Scientist: The target is a polyketide cyclase/dehydrase: MVSVNEQAPVLAKVEIEIDADPRTVWDILTDIEAWPSWNPDVKEVILHGKLEPGTHFQWKAGPGKISSVLQNIEPPHRIAWTGKTMGINAIDVFKIEDVEGKTRVVEEESWEGLLSRAMHGKFQKMLEESLNSGLEHLKIEAERVHNQE

The starting minibinder is: VIEELLKQLLKLKKRHDHPDDSEDLEEIIEKLIKILEPLEKSSGPDDKEDIKEIIEVLRDMLDQIEFDDKEDFMMYMEMLIMLMRILRRALRR

Backbone model:
């Protein structure tokens, strides 16, 4: 089971509560190639295979293309992947909790590498903002889908 | 030579904060790689590994010169300038 590097120079943990059931949240989160349709921070995504550990995907959410590998997939509770771009090595972990039929999502991400060490202060703020933005967009989409039921 | 390239990069950032002009950036990065490859080969083991890491980042950055907007360009420039400052400090030791 992959977890974030607790010793990384850039490390953030964020959470959000979503008024939708965990399976709805899981299905939206793990439909990776659909991310650009609801998350304006994500521009391009290509998944090279099935949704399973070891599958690679390429995506863009900033100045560079990110090369990622799926690590852990435990429906509907946990998904994790690695990412690499411009010398940054990332580990991203989502945990989905059932809270009385609704959902609490906890996301952790760590960044390592030369630039992460050198620019850790600026990168820390960027990571925190990026994670909170992504969770907010996930919330909006999940609640939209839930209300259509 | 590194100082001259850093000065060129700082001038480029100040003058060109628009995403459409990437050819000067590509040229600067290519020059950096050409300088660093022989230096890596002639360096001791600790410096060789540091220089190798810098070259790998530069190659990745070179492959990704294409900016959607000004914010992406400015972040890319900040990362590149920081990388050059790391290199300058390492070479002065």

Where do they meet?

Colleague: Binder helices 3 and 4 cover the target's loops around Pro63 and Met86 and its helical stretch from Leu114 to Met126, a largely hydrophobic site bordered by lysines and Arg117. All structures and binding effects here are computed, not measured.

Scientist: Take E53R+M82K. Binder Glu53 touches target Leu114, hydrogen-bonds to its backbone and pairs with Arg117. Binder Met82 rests on target Leu115, Ala118 and Met119. Does this variant sacrifice binding strength?

Colleague: Yes, predicted strength falls sharply. Arg53 holds no steady contact, and Lys82 loses Leu115. Positive charge near Arg117 and on a greasy patch could both hurt.

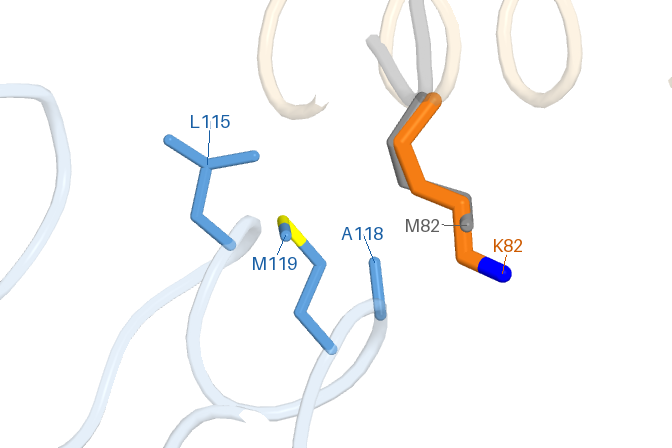
M82K beside target Leu115, Ala118 and Met119, with the old side chain gray, the new orange and target residues blue. The close-ups each come from a single predicted structure, whose polar contacts are dashed; the text follows the consensus of the predictions, so the two can differ.

Scientist: M82Y+I86F changes that methionine and binder Ile86, which lies against target Leu114 and Ala118. Is it an upgrade?

Colleague: No, a large predicted downgrade. Phe86 keeps those partners, but Tyr82 retains only Met119, and binder Leu83 loses Leu115. The rings may be too bulky here.

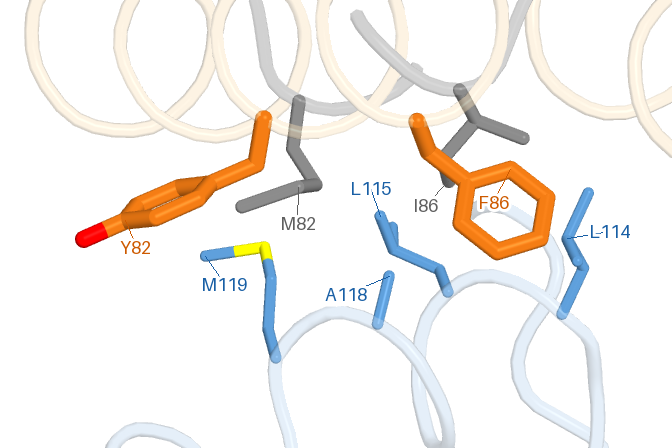
M82Y+I86F with target Leu114, Leu115, Ala118 and Met119.

Scientist: E53R+D68T replaces Arg117's partner again, plus binder loop residue Asp68, which pairs with target Lys60. Does the modelled complex tighten or loosen?

Colleague: It loosens. Neither new residue holds a steady contact. The lost salt bridges probably matter, though their effects can't be separated.

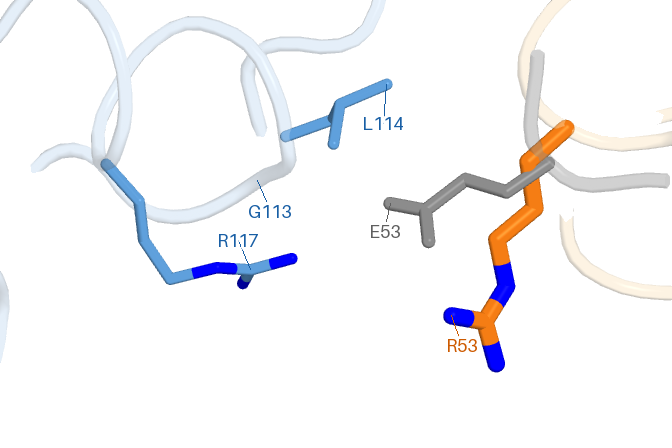
E53R with target Gly113, Leu114 and Arg117.

Scientist: Binder Met75, in helix 4, touches target Lys122 and Met126. How does M75L affect affinity?

Colleague: Predicted affinity increases, making this the best design so far. Leu75 keeps Met126 and trades Lys122 for Pro63. A branched, less flexible side chain may sit better between those nonpolar residues.

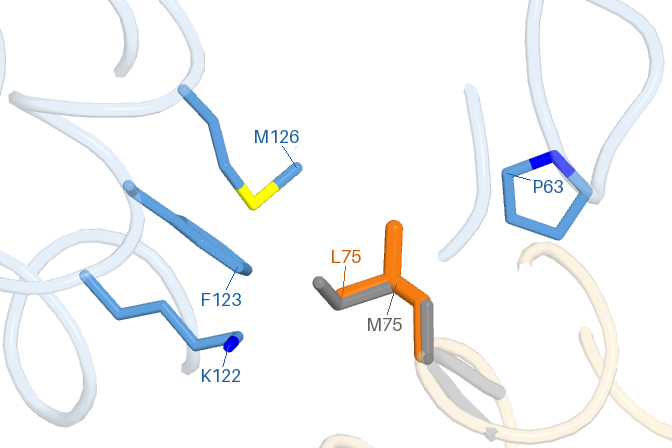
M75L with target Pro63, Lys122, Phe123 and Met126.

Scientist: Binder Gln64, in helix 3, now touches target Gly64, Lys65 and Met86, and hydrogen-bonds to the Lys65 backbone. Tighter or looser after Q64M?

Colleague: Neither, really, in the prediction. Met64 keeps the packing without the hydrogen bond, suggesting that bond adds little. Gln64 stays.

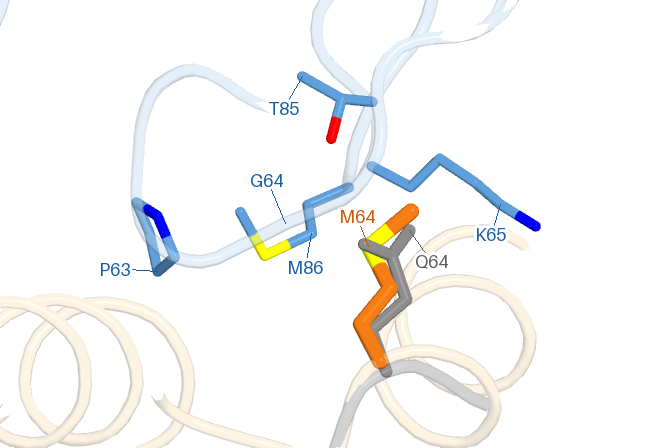
Q64M with target Pro63, Gly64, Lys65, Thr85 and Met86.

Scientist: In V57I+A90I, binder Val57 in helix 3 touches target Gly87, while Ala90 has no steady partner. Does this sacrifice strength?

Colleague: No, predicted strength improves, and both mutations join M75L in the best design so far. Ile57 reaches Met86, Gly87, Leu114 and Leu115, and binder Ile54 replaces Leu83 against Leu114. Ile57's extra carbon plausibly fills a hydrophobic gap. Ile90 gains no contact, but neither mutation is tested alone.

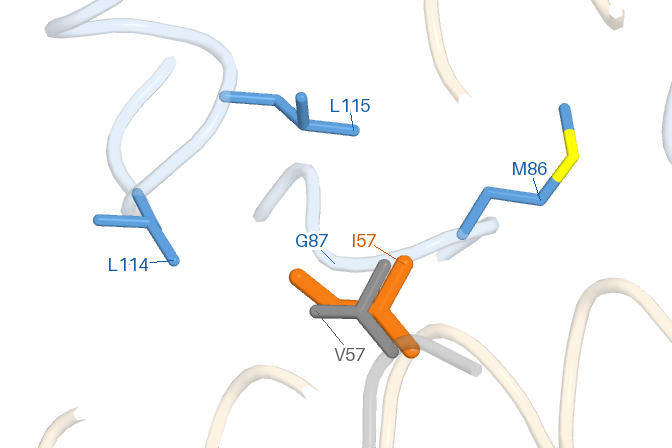
V57I with target Met86, Gly87, Leu114 and Leu115.

Scientist: Binder Ser22 in helix 2 and Asp69 in a loop have no steady target contacts. Is S22F+D69E an upgrade?

Colleague: No, more of a predicted sidegrade. Phe22 finds no partner and Glu69 only grazes target Lys43, probably too lightly to matter.

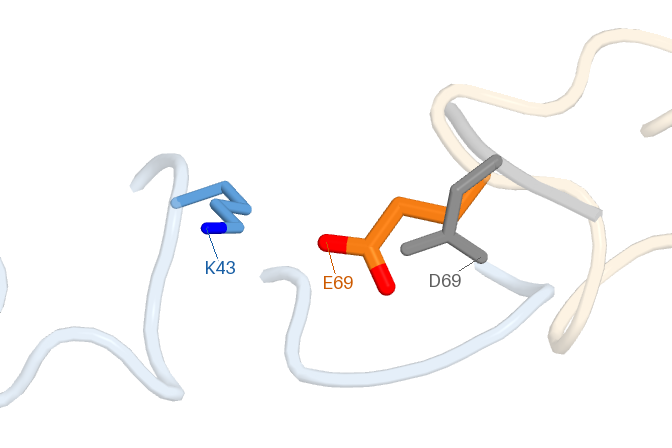
D69E near target Lys43.

Scientist: Binder Asp60, in helix 3, touches target Met86 and hydrogen-bonds to its backbone. Does D60E tighten or loosen the modelled complex?

Colleague: Neither. Glu60 keeps both interactions and also touches Thr85. Either acid seems able to serve that backbone, so Asp60 stays.

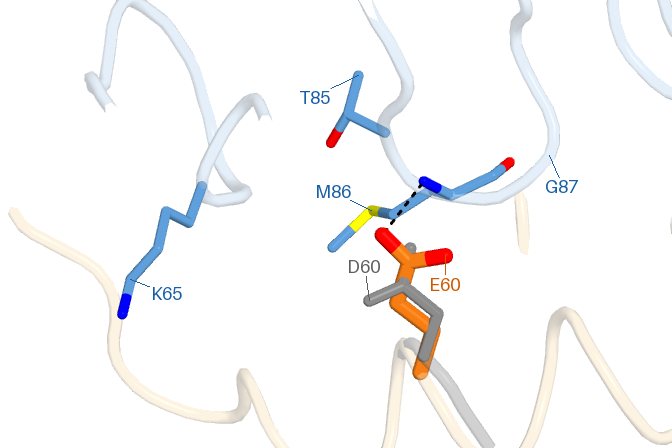
D60E with target Lys65, Thr85, Met86 and Gly87.

Scientist: With Ile57 and Ile90 present, binder Gln64 touches target Gly64 and Lys65 and still has its hydrogen bond. Evaluate Q64M in this setting.

Colleague: No discernible effect on predicted affinity. Met64 gives up the bond and adds Met86, perhaps an even exchange.

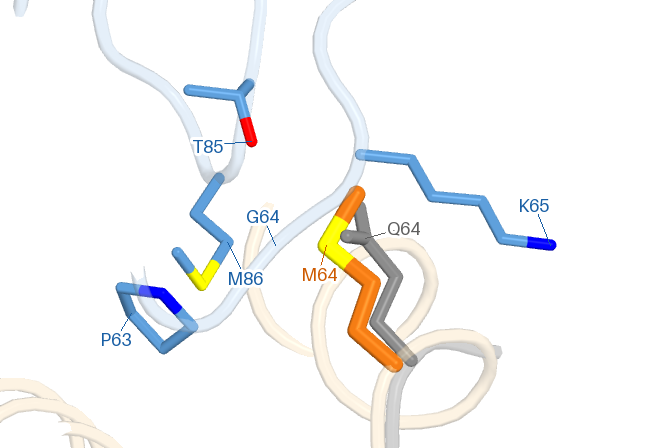
Q64M with target Pro63, Gly64, Lys65, Thr85 and Met86.

Scientist: Binder Leu36 in helix 2 has no steady target contact, and Asp72 in helix 4 lies against target Gly62 and Pro63. Tighter or looser after L36A+D72Y?

Colleague: The prediction is about level. Ala36 stays clear, and Tyr72 covers the same loop residues. Binder Gln64 and Tyr76 gain hydrogen bonds, and Glu66 takes over Lys60 from Asp68, but Ile57 loses Leu114 and Met79 loses Phe123. These shifts may cancel.

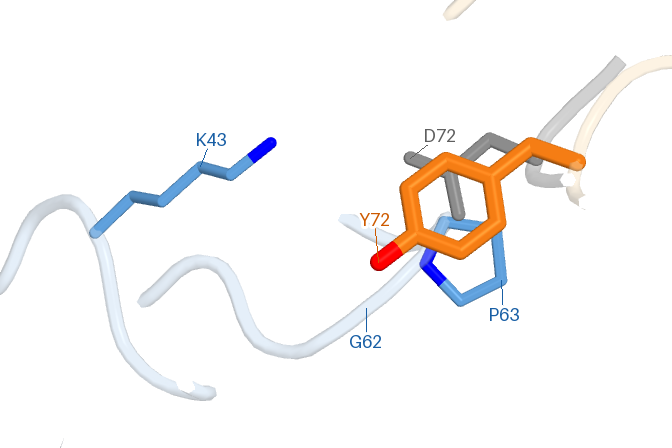
D72Y with target Lys43, Gly62 and Pro63.

Scientist: Neither binder Ile51 in helix 3 nor Phe73 in helix 4 steadily touches the target. Does I51T+F73H sacrifice strength?

Colleague: No, predicted strength is preserved. Both polar replacements stay off the target, and Ile57 loses Leu114 without apparent cost.

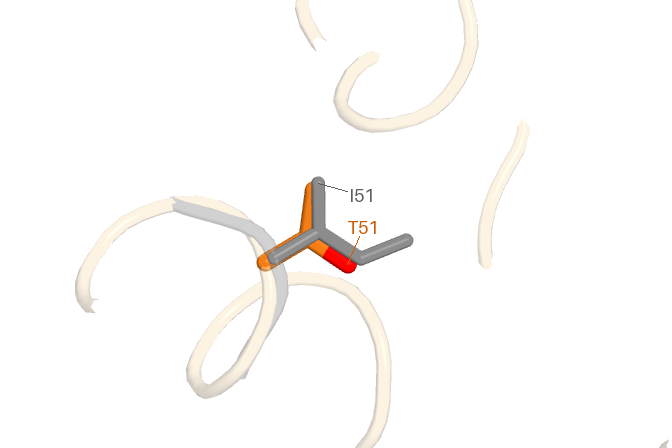
I51T, with no target residue close enough to draw.

Scientist: Binder Lys70, early in helix 4, also lacks a target partner. Is K70P an upgrade?

Colleague: No, the prediction barely moves. Pro70 makes no contact either, and proline is often tolerated at the start of a helix.

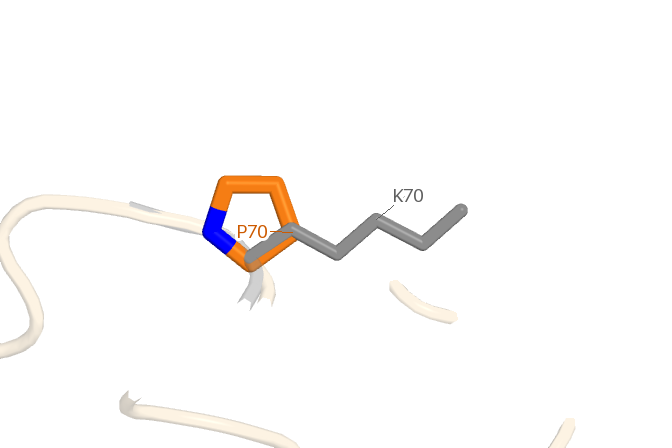
K70P, with no target residue nearby.

Scientist: Binder Leu91, near that helix's end, makes no steady target contact. Does L91Y tighten or loosen the modelled complex?

Colleague: It is essentially unchanged. Tyr91 finds no partner, and Ile57 again lets go of Leu114, so that particular contact looks dispensable.

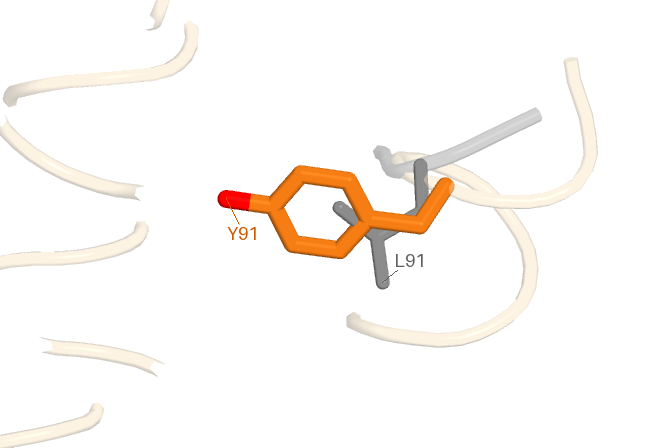
L91Y, with no target residue in range.

Scientist: Q64R+L75F changes binder Gln64, at target Gly64 and Lys65, and Leu75, between Pro63 and Met126. What happens to affinity?

Colleague: Predicted affinity decreases greatly. Arg64 keeps the backbone hydrogen bond and trades Gly64 for Thr85. Phe75 adds Phe123, but binder Met82 loses Leu115. The ring may wedge the helices apart, or arginine may be unwelcome beside Lys65.

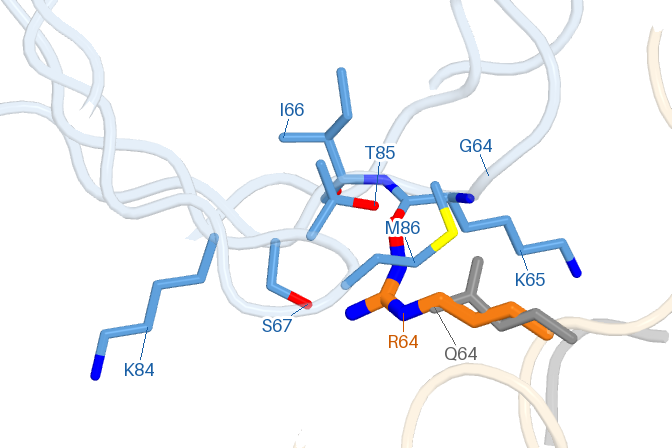
Q64R with target Gly64, Lys65, Ile66, Ser67, Lys84, Thr85 and Met86.

Scientist: Arg92, at the binder's tail, has no steady target partner. Tighter or looser after R92N?

Colleague: Neither, by prediction. Asn92 also stays clear, so this charge appears unimportant.

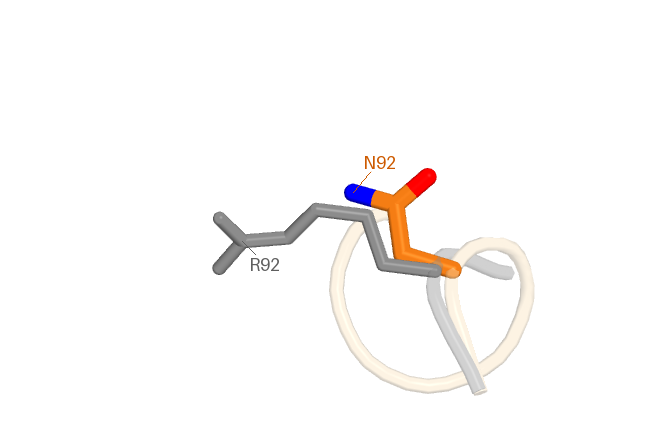
R92N, with no target residue close enough to draw.

Scientist: Binder Met82 rests on target Leu115, Ala118 and Met119. Does M82L sacrifice strength?

Colleague: Yes, predicted strength drops. Leu82 keeps Ala118 and Met119 but misses Leu115, as lysine and tyrosine did. Being hydrophobic seems insufficient here, and methionine's slim, flexible chain probably provides the fit.

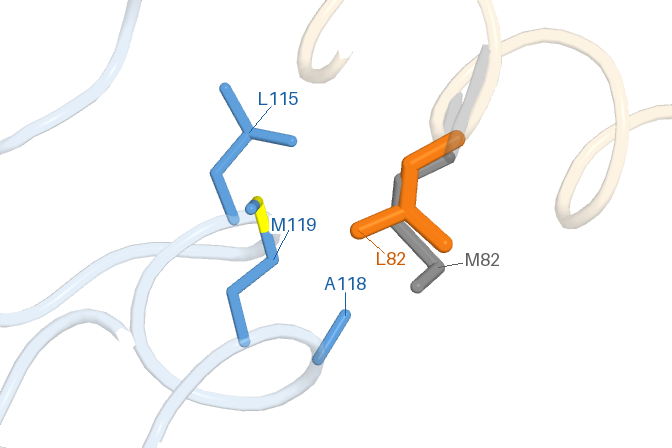
M82L with target Leu115, Ala118 and Met119.

Scientist: Which design is best overall?

Colleague: The one carrying V57I+M75L+A90I, with a confidently modelled interface and better predicted binding than the start: VIEELLKQLLKLKKRHDHPDDSEDLEEIIEKLIKILEPLEKSSGPDDKEDIKEIIEILRDMLDQIEFDDKEDFMLYMEMLIMLMRILRRILRR

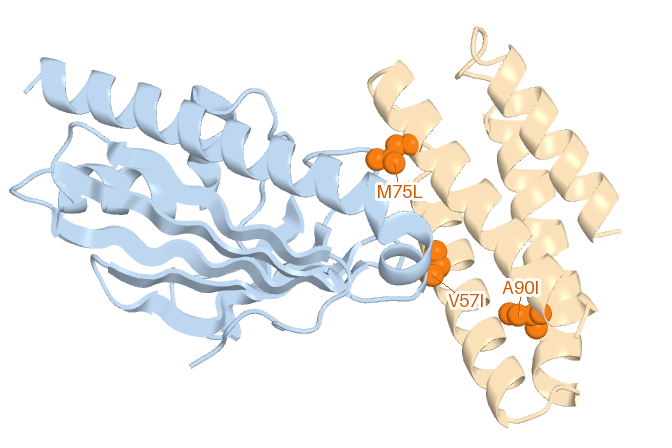
The final complex, with the target pale blue, the binder pale orange and the side chains that differ from the start as orange spheres.

Scientist: What does this target want from a binder?

Colleague: The predictions favor a close-fitting, largely aliphatic center. Binder Ile57 and Met79 span target Met86 and Leu115, Leu75 links Pro63 to Met126, and Met82 reaches Leu115, whose contact with position 82 is missing in every large predicted loss. Binder Met61 and Tyr76 also cover Met86, while Ile54, Leu83 and Ile86 lie against the target's Leu114 and Leu115.

At the rim, they favor keeping acids opposite the target's positive charges: Glu53 at Arg117, Asp68 at Lys43 and Lys60, and Glu78 at Lys122, though Glu78 is never varied. Position 60 accepts either acid, and position 64 glutamine or methionine. Changes away from the interface show little effect.

Avoid replacing Met82, even with leucine. Be wary of positive charge at binder positions 53 and 64 and of rings at 75 and 86, although that evidence comes only from paired mutations.